The target, a peptidase A2 domain-containing protein from the Microgenomates group: MKLKFPYESKPTLNFGNIPTIKLKIEVETPQGFIPLLFLFDTGADVTSLPISSAGKLGINLDKCPKEPMSGYEGGNVEVYLSKLNVKFNKQTFTIPCVFSPNENVPILLGRAGIITRFNIKLDAKNKEITFEEI

The starting binder, a nanobody: QVQLVESGGGLVQPGGSLRLSCAASRSLENTLSVGWYRQAPGKERESVASHFWLGTTYYADSVKGRFTISRDNAKNTVYLQMNSLKPEDTAVYYCTTFDFVKMEESWGQGTQVTVSS

Here is the predicted structure of the unmutated complex.
């Protein structure tokens, strides 16, 4: 079984349009599953959300362990360790995530819990990403 | 909770090396992070190193370049390689894990590292 998502284009000031992979994935909340828009980032080990999103997801950060995590720029941020229950291709499963104080970045879908479940194809010709269940 | 057993501590001279091991009683397949904390007498426990399962690491500034965290999933074991040890590294070292499915944090009993000058 395969899921396909088209690439999107993101305009830039200096580099023209670049391909962007955004996935609308349902996430469980106390009010049921809601769609969230994730930026798929194979450079990210773990899915990352801003701290401000925890409330609407029904996640109590006071009950989440905090750990320091190194940023790419060499600084350290304290993140909250948590999980999301997601619905992906009619299948519901749990992925790990962190909640980060960095509110200026999109919600990132990382590798953990994802690349072990799917063979992933980046198709330049068809401008799409394909997820195939292993 | 998973049971974590640290080993490899001991007495070492400044400039020496030790390798700490942390054996987990169960598979670490749902473990978001593994880490090492330390506590010197009269001080607060501090994070020394963390390893997120696909390679992202954190190191405290005081140990960067000297310590290396790693894991061996086949052996359910976490390691801390400690090089160029200093008297300031003297502490009880604790292994930690976080299971994201169960939302469960686990801690070992600790192993003493003493760097005598």
């Amino acid at each position: 079984m395969k899921l396909k998502f088209p690439y999107e284009s993101k305009p830039t000031l200096n580099f023209g349009n670049i391909p962007t992979i955004k996935l609308k994935i349902e996430v469980e909340t106390p009010q049921g599953f809601i769609p969230l828009l994730f930026l798929f980032d194979t450079g990210a080990d773990v899915t990352s959300l801003p701290i401000s999103s925890a409330g609407k997801l029904g996640i109590n950060l006071d009950k989440c362990p905090k750990e320091p995590m190194s940023g790419y720029e060499g600084g350290n941020v304290e993140v909250y360790l948590s999980k999301l229950n997601v619905k992906f291709n009619k299948q519901t499963f749990t992925i790990p995530c962190v909640f980060s104080p960095n509110e200026n970045v999109p919600i990132l879908l990382g590798r953990a819990g994802i690349i072990t479940r799917f063979n992933i194809k980046l198709d330049a010709k068809n401008k799409e990403i394909t997820f195939e269940e292993i | 909770q998973v049971q974590l057993v640290e080993s490899g501590g001991g007495l070492v001279q400044p400039g020496g090396s030790l390798r700490l091991s942390c054996a987990a009683s169960r598979s670490l397949e749902n473990t978001l992070s593994v880490g090492w904390y330390r506590q010197a007498p009269g001080k607060e426990r501090e994070s020394v190193a963390s390893h997120f399962w696909l390679g992202t690491t954190y190191y405290a500034d005081s140990v960067k370049g000297r310590f290396t965290i790693s894991r061996d999933n086949a052996k359910n074991t976490v390691y801390l390689q400690m090089n160029s040890l200093k008297p300031e590294d003297t502490a009880v070292y604790y292994c930690t894990t976080f299971d994201f499915v169960k939302m469960e944090e686990s801690w070992g009993q600790g192993t003493q590292v003493t760097v005598s000058s």

The modelled site combined strand and loop residues of the target. The binder's CDR2 lay against target Asp45 and the stretch around Glu67 to Met69, CDR1 reached Val46, Leu81 and Pro96, and CDR3 covered Pro65, Leu81 to Lys83 and Thr94 to Pro96. Residues are numbered sequentially along each chain, not by an antibody scheme. All structures and binding outcomes here were computed, and none was measured.

## Trial 1: position 103

With glutamate in place of the binder's Met103, predicted affinity came out far behind that of the starting design. The methionine had rested against target Ser82 and Lys83, and the variant could not be placed reliably. Although a nearby lysine might seem to invite an acid, this spot probably favored methionine's flexible, nonpolar chain.

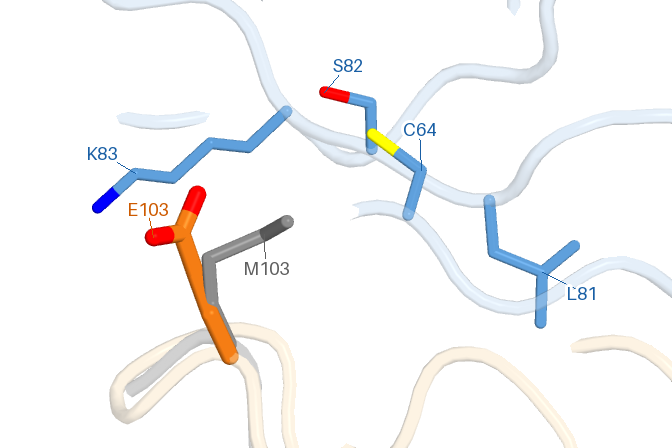
Glutamate in place of Met103, overlaid on the earlier pose near target Ser82 and Lys83, with the old side chain gray, the new one orange and target residues blue. Dashes in these pictures mark polar contacts in a single prediction; the text counts only contacts that most of the models share.

## Trial 2: positions 58 and 101

The computed verdict on isoleucine in place of Tyr58, together with serine in place of Val101, was greatly reduced binding. The tyrosine had lain against target Pro68 and Asn76, while the valine's backbone hydrogen-bonded to target Lys83. No dependable pose emerged. Serine could in principle keep a backbone bond, which casts suspicion on the lost ring, but the edits were never separated.

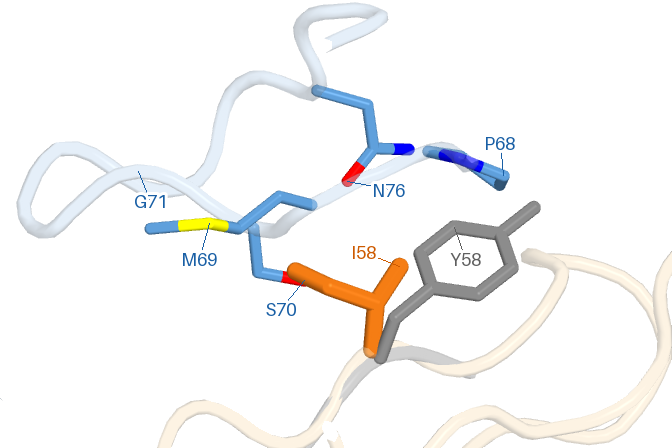
Isoleucine in place of Tyr58, overlaid on the earlier pose near target Pro68 and Asn76.

## Trial 3: positions 54 and 56

Owing to glutamate in place of Leu54 and asparagine in place of Thr56, the complex was predicted to weaken. The leucine had touched target Asp45 and Arg111, and the threonine had hydrogen-bonded to Asp45 through both backbone and side chain. The variant's placement was uncertain, though an acid brought close to the target's aspartate could plausibly have been repelled.

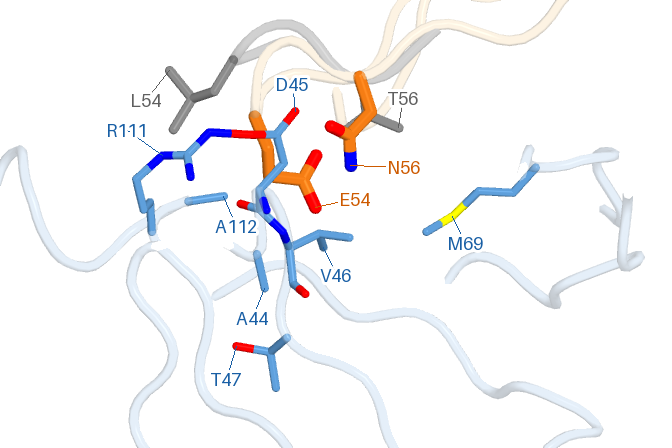
Glutamate in place of Leu54 and asparagine in place of Thr56, overlaid on the earlier pose near target Asp45 and Arg111.

## Trial 4: positions 33 and 53

In terms of modelled binding, glycine in place of Ser33 with phenylalanine in place of Trp53 was a large step backward. The serine had hydrogen-bonded to target Glu67, and the tryptophan had covered target Pro96 and Ala112. The model found no convincing arrangement for the variant. Both edits removed side-chain material, and either might have loosened the fit.

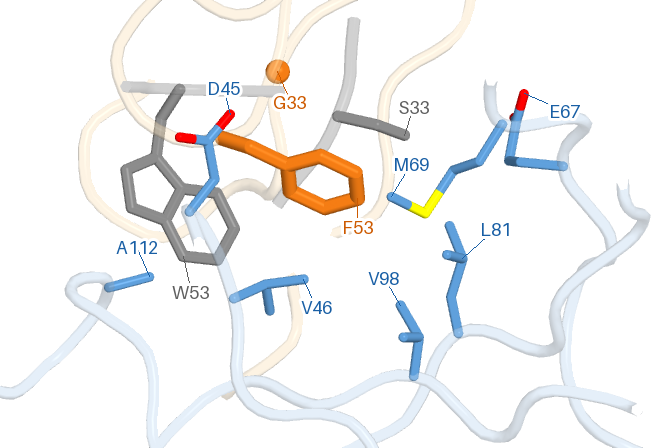
Glycine in place of Ser33 and phenylalanine in place of Trp53, with target Val46, Glu67 and Ala112.

## Trial 5: positions 52 and 56

Isoleucine in place of Phe52 and asparagine in place of Thr56 made the binder, by prediction, far superior to the starting design, and the variant became the current lead. The phenylalanine had touched target Met69 and Leu81, whereas isoleucine kept only Met69. Asparagine retained the backbone bond to target Asp45 but gave up threonine's side-chain bond, instead leaning on Met69 and hydrogen-bonding to the backbone of target Ser70.

Elsewhere, binder Ser50 lost its bond to target Glu67, and binder Leu54 its packing against target Asp45 and Arg111. CDR2 seems to have settled into a better fit along the target strand, though neither edit can be credited alone. Asn56 had also appeared in trial 3, so its effect apparently depended on the accompanying edit.

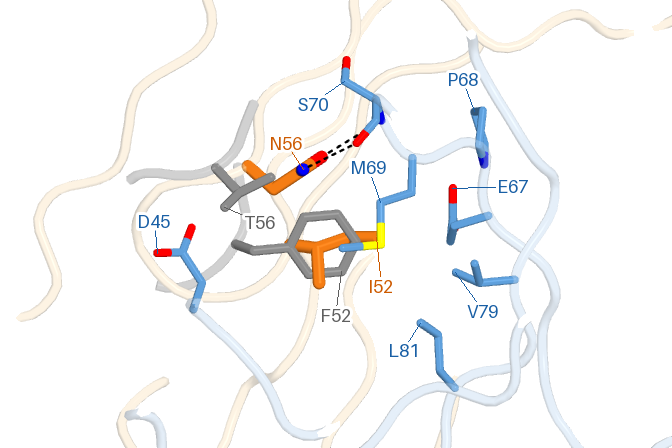
Isoleucine in place of Phe52 and asparagine in place of Thr56, with target Asp45, Met69 and Ser70.

## Trial 6: position 98

When tyrosine in place of Phe98 was introduced into the current lead, predicted binding declined sharply. Both rings sat against target Pro65 and Leu81, but binder Met103 lost touch with target Ser82. The added hydroxyl gained no hydrogen bond to the target, so it may have been costly to accommodate on this nonpolar patch.

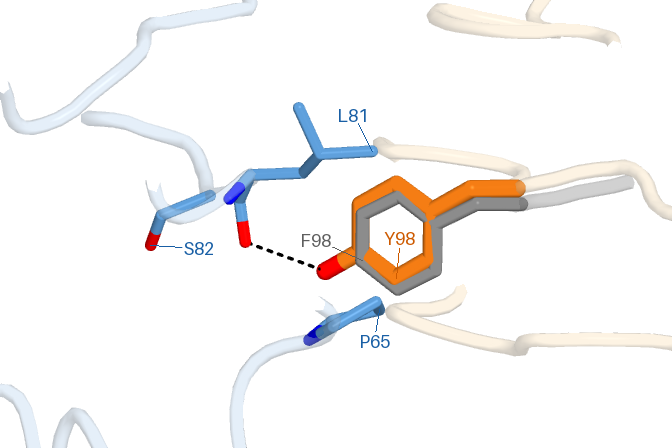
Tyrosine in place of Phe98, with target Pro65, Leu81 and Ser82.

## Trial 7: position 50

With arginine in place of Ser50, computed affinity came out about even with the current lead, and the edit was not kept. The serine had by now been hydrogen-bonding to the backbone of target Pro68. Arginine exchanged that for packing and a salt bridge with target Glu67, perhaps gaining only enough to pay for desolvating the charges and ordering a long side chain.

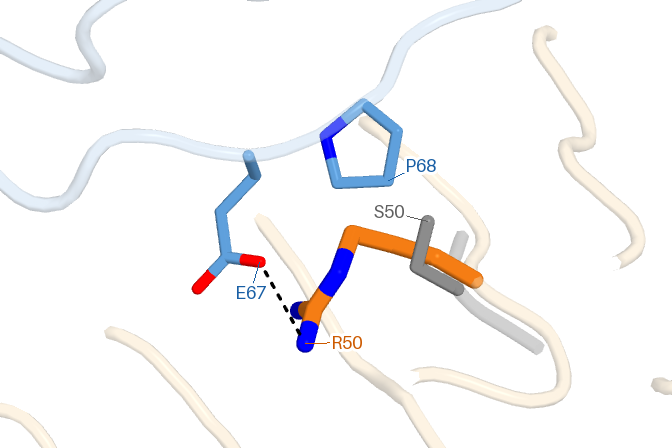
Arginine in place of Ser50, with target Glu67 and Pro68.

## Trial 8: position 33

The verdict on tyrosine in place of Ser33 was improved predicted binding, and the edit was carried forward. In the current lead the serine had only grazed target Glu67 and Leu81. Tyrosine lay against both and hydrogen-bonded to the glutamate. It probably suited this mixed surface because its ring covered the leucine while its hydroxyl found a polar partner.

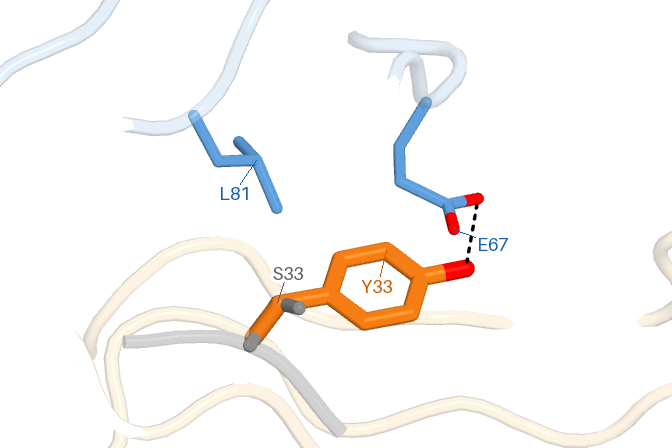
Tyrosine in place of Ser33, with target Glu67 and Leu81.

## Trial 9: position 98

With tryptophan in place of Phe98, the modelled complex weakened relative to the current lead. The larger ring still met target Pro65 and Leu81, but binder Met103 again came away from target Ser82. As with tyrosine, enlarging the phenylalanine may have disturbed the neighboring part of CDR3.

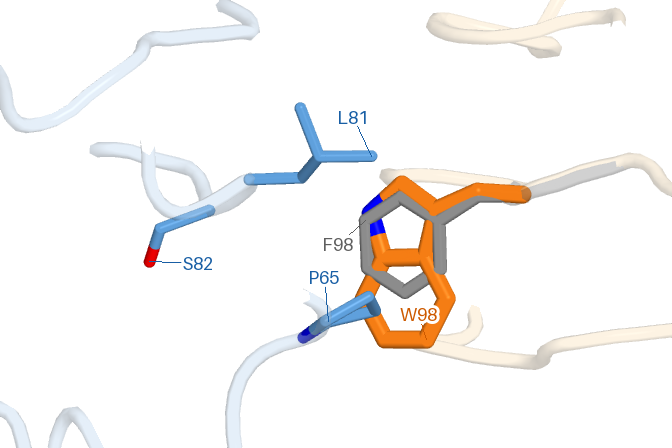
Tryptophan in place of Phe98, with target Pro65, Leu81 and Ser82.

## Trial 10: position 50

For predicted binding, valine in place of Ser50 was a long step back from the current lead. The serine now merely brushed target Pro68, and the variant had no trustworthy pose, so the contacts do not explain the loss. Since the longer arginine had been tolerated in an earlier lead, valine's branching near the backbone or its lack of polarity seems a likelier cause than size.

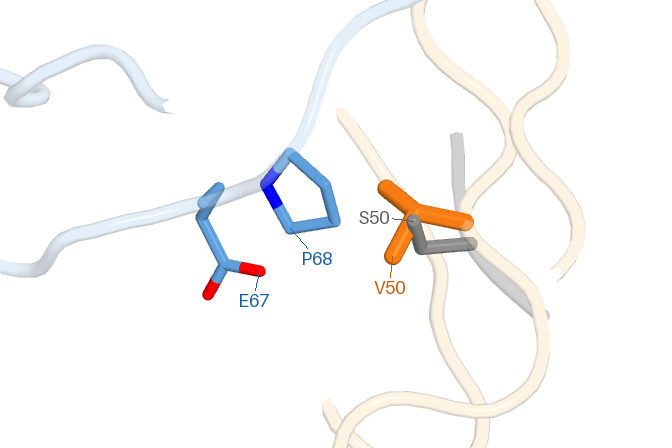
Valine in place of Ser50, with target Glu67 and Pro68.

## Trial 11: positions 33 and 98

Arginine in place of Tyr33 and leucine in place of Phe98 were expected to make the binder far inferior to the current lead. Arginine still touched target Glu67 and Leu81, replacing the hydrogen bond with a salt bridge, and leucine still reached target Pro65 and Leu81.

Around them, binder Ser50 and Ile52 picked up contacts with target Glu67, while binder Tyr37 lost its hydrogen bond to it. The binder's Trp53 also left target Pro96, and its Asn56 lost the bond to target Ser70. Removing both rings beside the target's Leu81 probably unsettled the wider interface, though the blame cannot be divided.

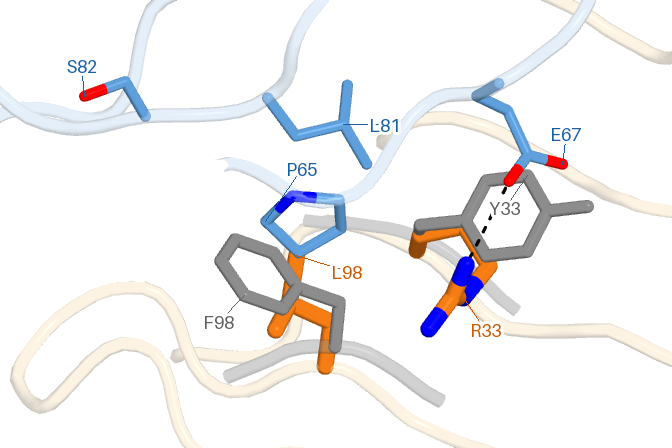
Arginine in place of Tyr33 and leucine in place of Phe98, with target Pro65, Glu67 and Leu81.

## Trial 12: position 32

When tyrosine in place of Leu32 was introduced, computed binding fell far below that of the current lead. The leucine had nestled against target Leu81 and Pro96, and the variant could not be docked with confidence. A longer, rigid ring with a polar tip was probably too much for that hydrophobic space.

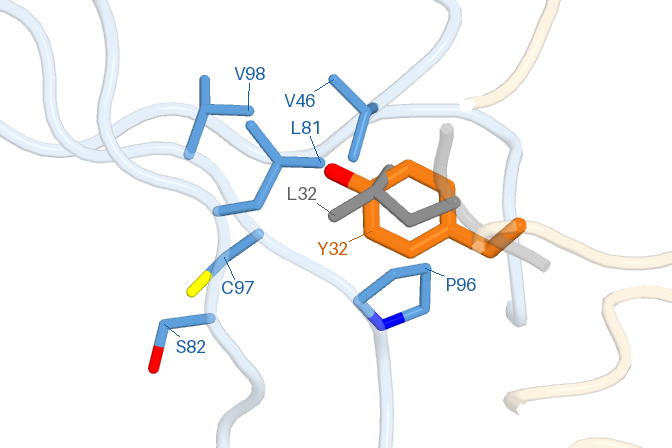
Tyrosine in place of Leu32, with target Val46, Leu81 and Pro96.

## Trial 13: position 55

With arginine in place of Gly55, predicted affinity came out ahead, and this variant became the current lead. Arginine preserved glycine's backbone bond to target Asp45 and added packing against that residue, while binder Leu54 gained its own backbone bond to it. No salt bridge was seen, and the new charge lay near the target's Arg111. A closer fit around the aspartate apparently outweighed any repulsion.

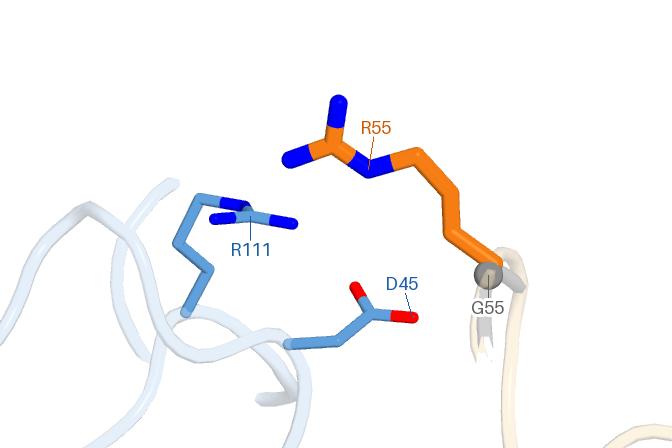
Arginine in place of Gly55, with target Asp45 and Arg111.

## Trial 14: position 100

The modelled verdict on tyrosine in place of Phe100 was essentially unchanged binding, so the current lead kept phenylalanine. Either ring lay across target Thr94, Ile95 and Pro96. In contrast to position 98, this spot seemed to have room for a hydroxyl, though nothing for it to gain.

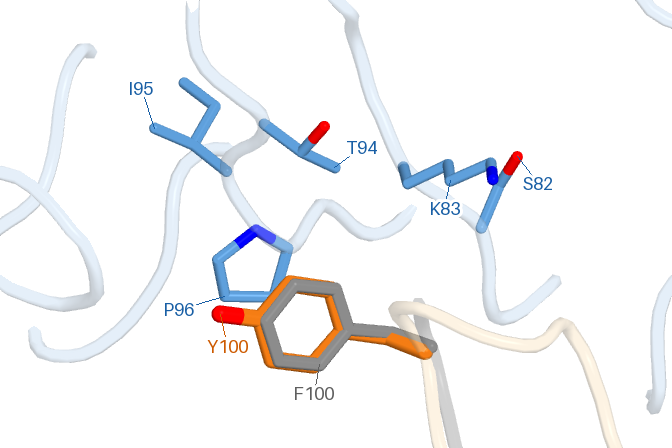
Tyrosine in place of Phe100, with target Thr94, Ile95 and Pro96.

## Trial 15: position 105

Owing to arginine in place of Glu105, the complex was predicted to be weaker than with the current lead. The glutamate had rested on target Pro65, close to the like charge of target Glu67. Arginine formed a salt bridge with Glu67 but gave up the proline.

Other binder residues shifted too: Leu32 moved from target Leu81 to Ala112, Phe100 from target Thr94 to Leu81, and Trp53 left target Pro96, while Tyr58 gained target Met69. The better charge pairing may have come at the expense of the hydrophobic fit.

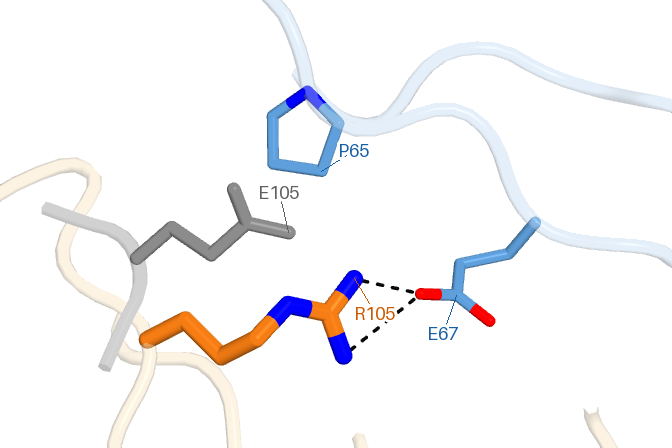
Arginine in place of Glu105, with target Pro65 and Glu67.

## Trial 16: positions 98 and 100

In terms of computed binding, tryptophan in place of Phe98 with tyrosine in place of Phe100 was a step backward from the current lead. Both rings kept their earlier partners, and the tryptophan also reached target Ser82, which binder Met103 lost once more. Binder Arg55 gained a salt bridge with target Asp45. Since Tyr100 alone had been neutral and Trp98 alone unfavorable, the tryptophan was the likely cause.

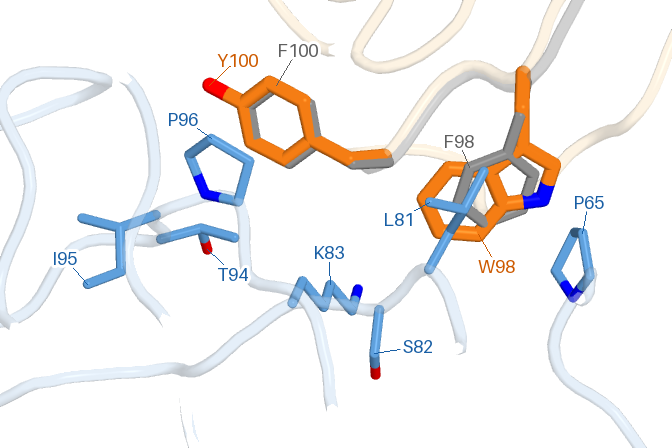
Tryptophan in place of Phe98 and tyrosine in place of Phe100, with target Pro65, Leu81, Ser82 and Pro96.

## Trial 17: position 57

Glycine in place of Thr57 left the binder, by prediction, on par with the current lead, and was not kept. The threonine's backbone had hydrogen-bonded to target Ser70, which glycine scarcely reached. Binder Ile52 gained target Leu81, while binder Leu54 lost its bond to target Asp45 and binder Asn56 its contact with target Met69. These contacts do not readily explain the even outcome.

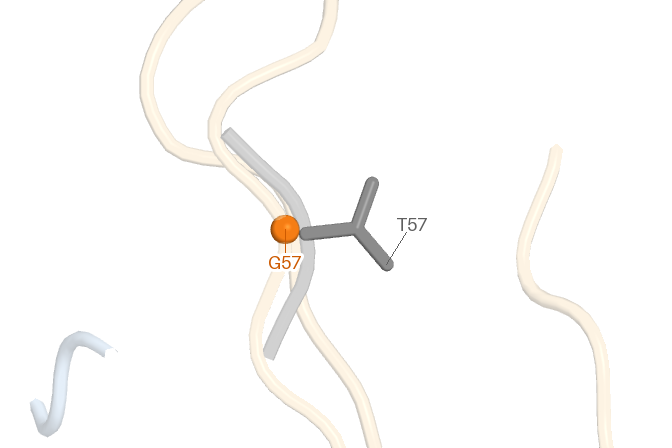
Glycine in place of Thr57, with no target residue near enough to be drawn.

## The final design

The best design came from trial 13. It carried Tyr33, Ile52, Arg55 and Asn56, had a confidently modelled interface and was predicted to bind far better than the start.

Its sequence: QVQLVESGGGLVQPGGSLRLSCAASRSLENTLYVGWYRQAPGKERESVASHIWLRNTYYADSVKGRFTISRDNAKNTVYLQMNSLKPEDTAVYYCTTFDFVKMEESWGQGTQVTVSS

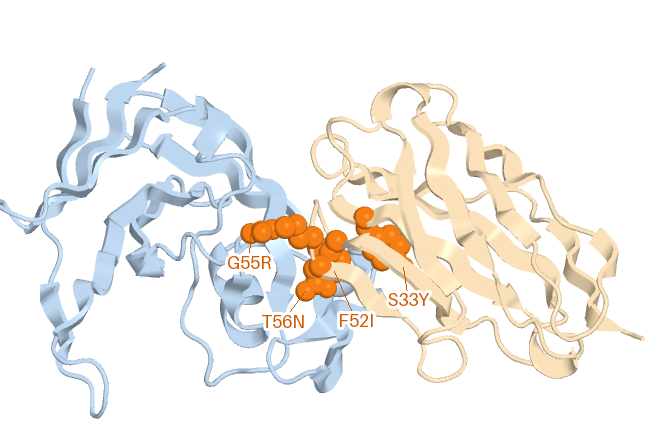
The whole final complex, with the target pale blue, the binder pale orange and side chains that differ from the start as orange spheres.

## What the target wants

The predictions favored close nonpolar packing over target Pro65, Leu81 and Pro96. On the binder, that meant leucine at 32, phenylalanine at 98 and phenylalanine or tyrosine at 100, with methionine at 103 against target Ser82 and Lys83. Tyrosine at 33 served both target Leu81 and Glu67. In CDR2, the favored arrangement paired Ile52 and Asn56 against target Met69, with Arg55 at target Asp45 and hydrogen bonds involving the backbone at target Asp45 and Ser70. The binder's Trp53 and Tyr58 look worth keeping, although each was changed only alongside another edit.

The predictions disfavored larger or more polar rings at binder positions 32 and 98, valine at 50, and glutamate at 103 and possibly 54. None of the variants with a new salt bridge to target Glu67, from position 33, 50 or 105, came out ahead, so the modelling favored preserving the packing over pursuing that charge.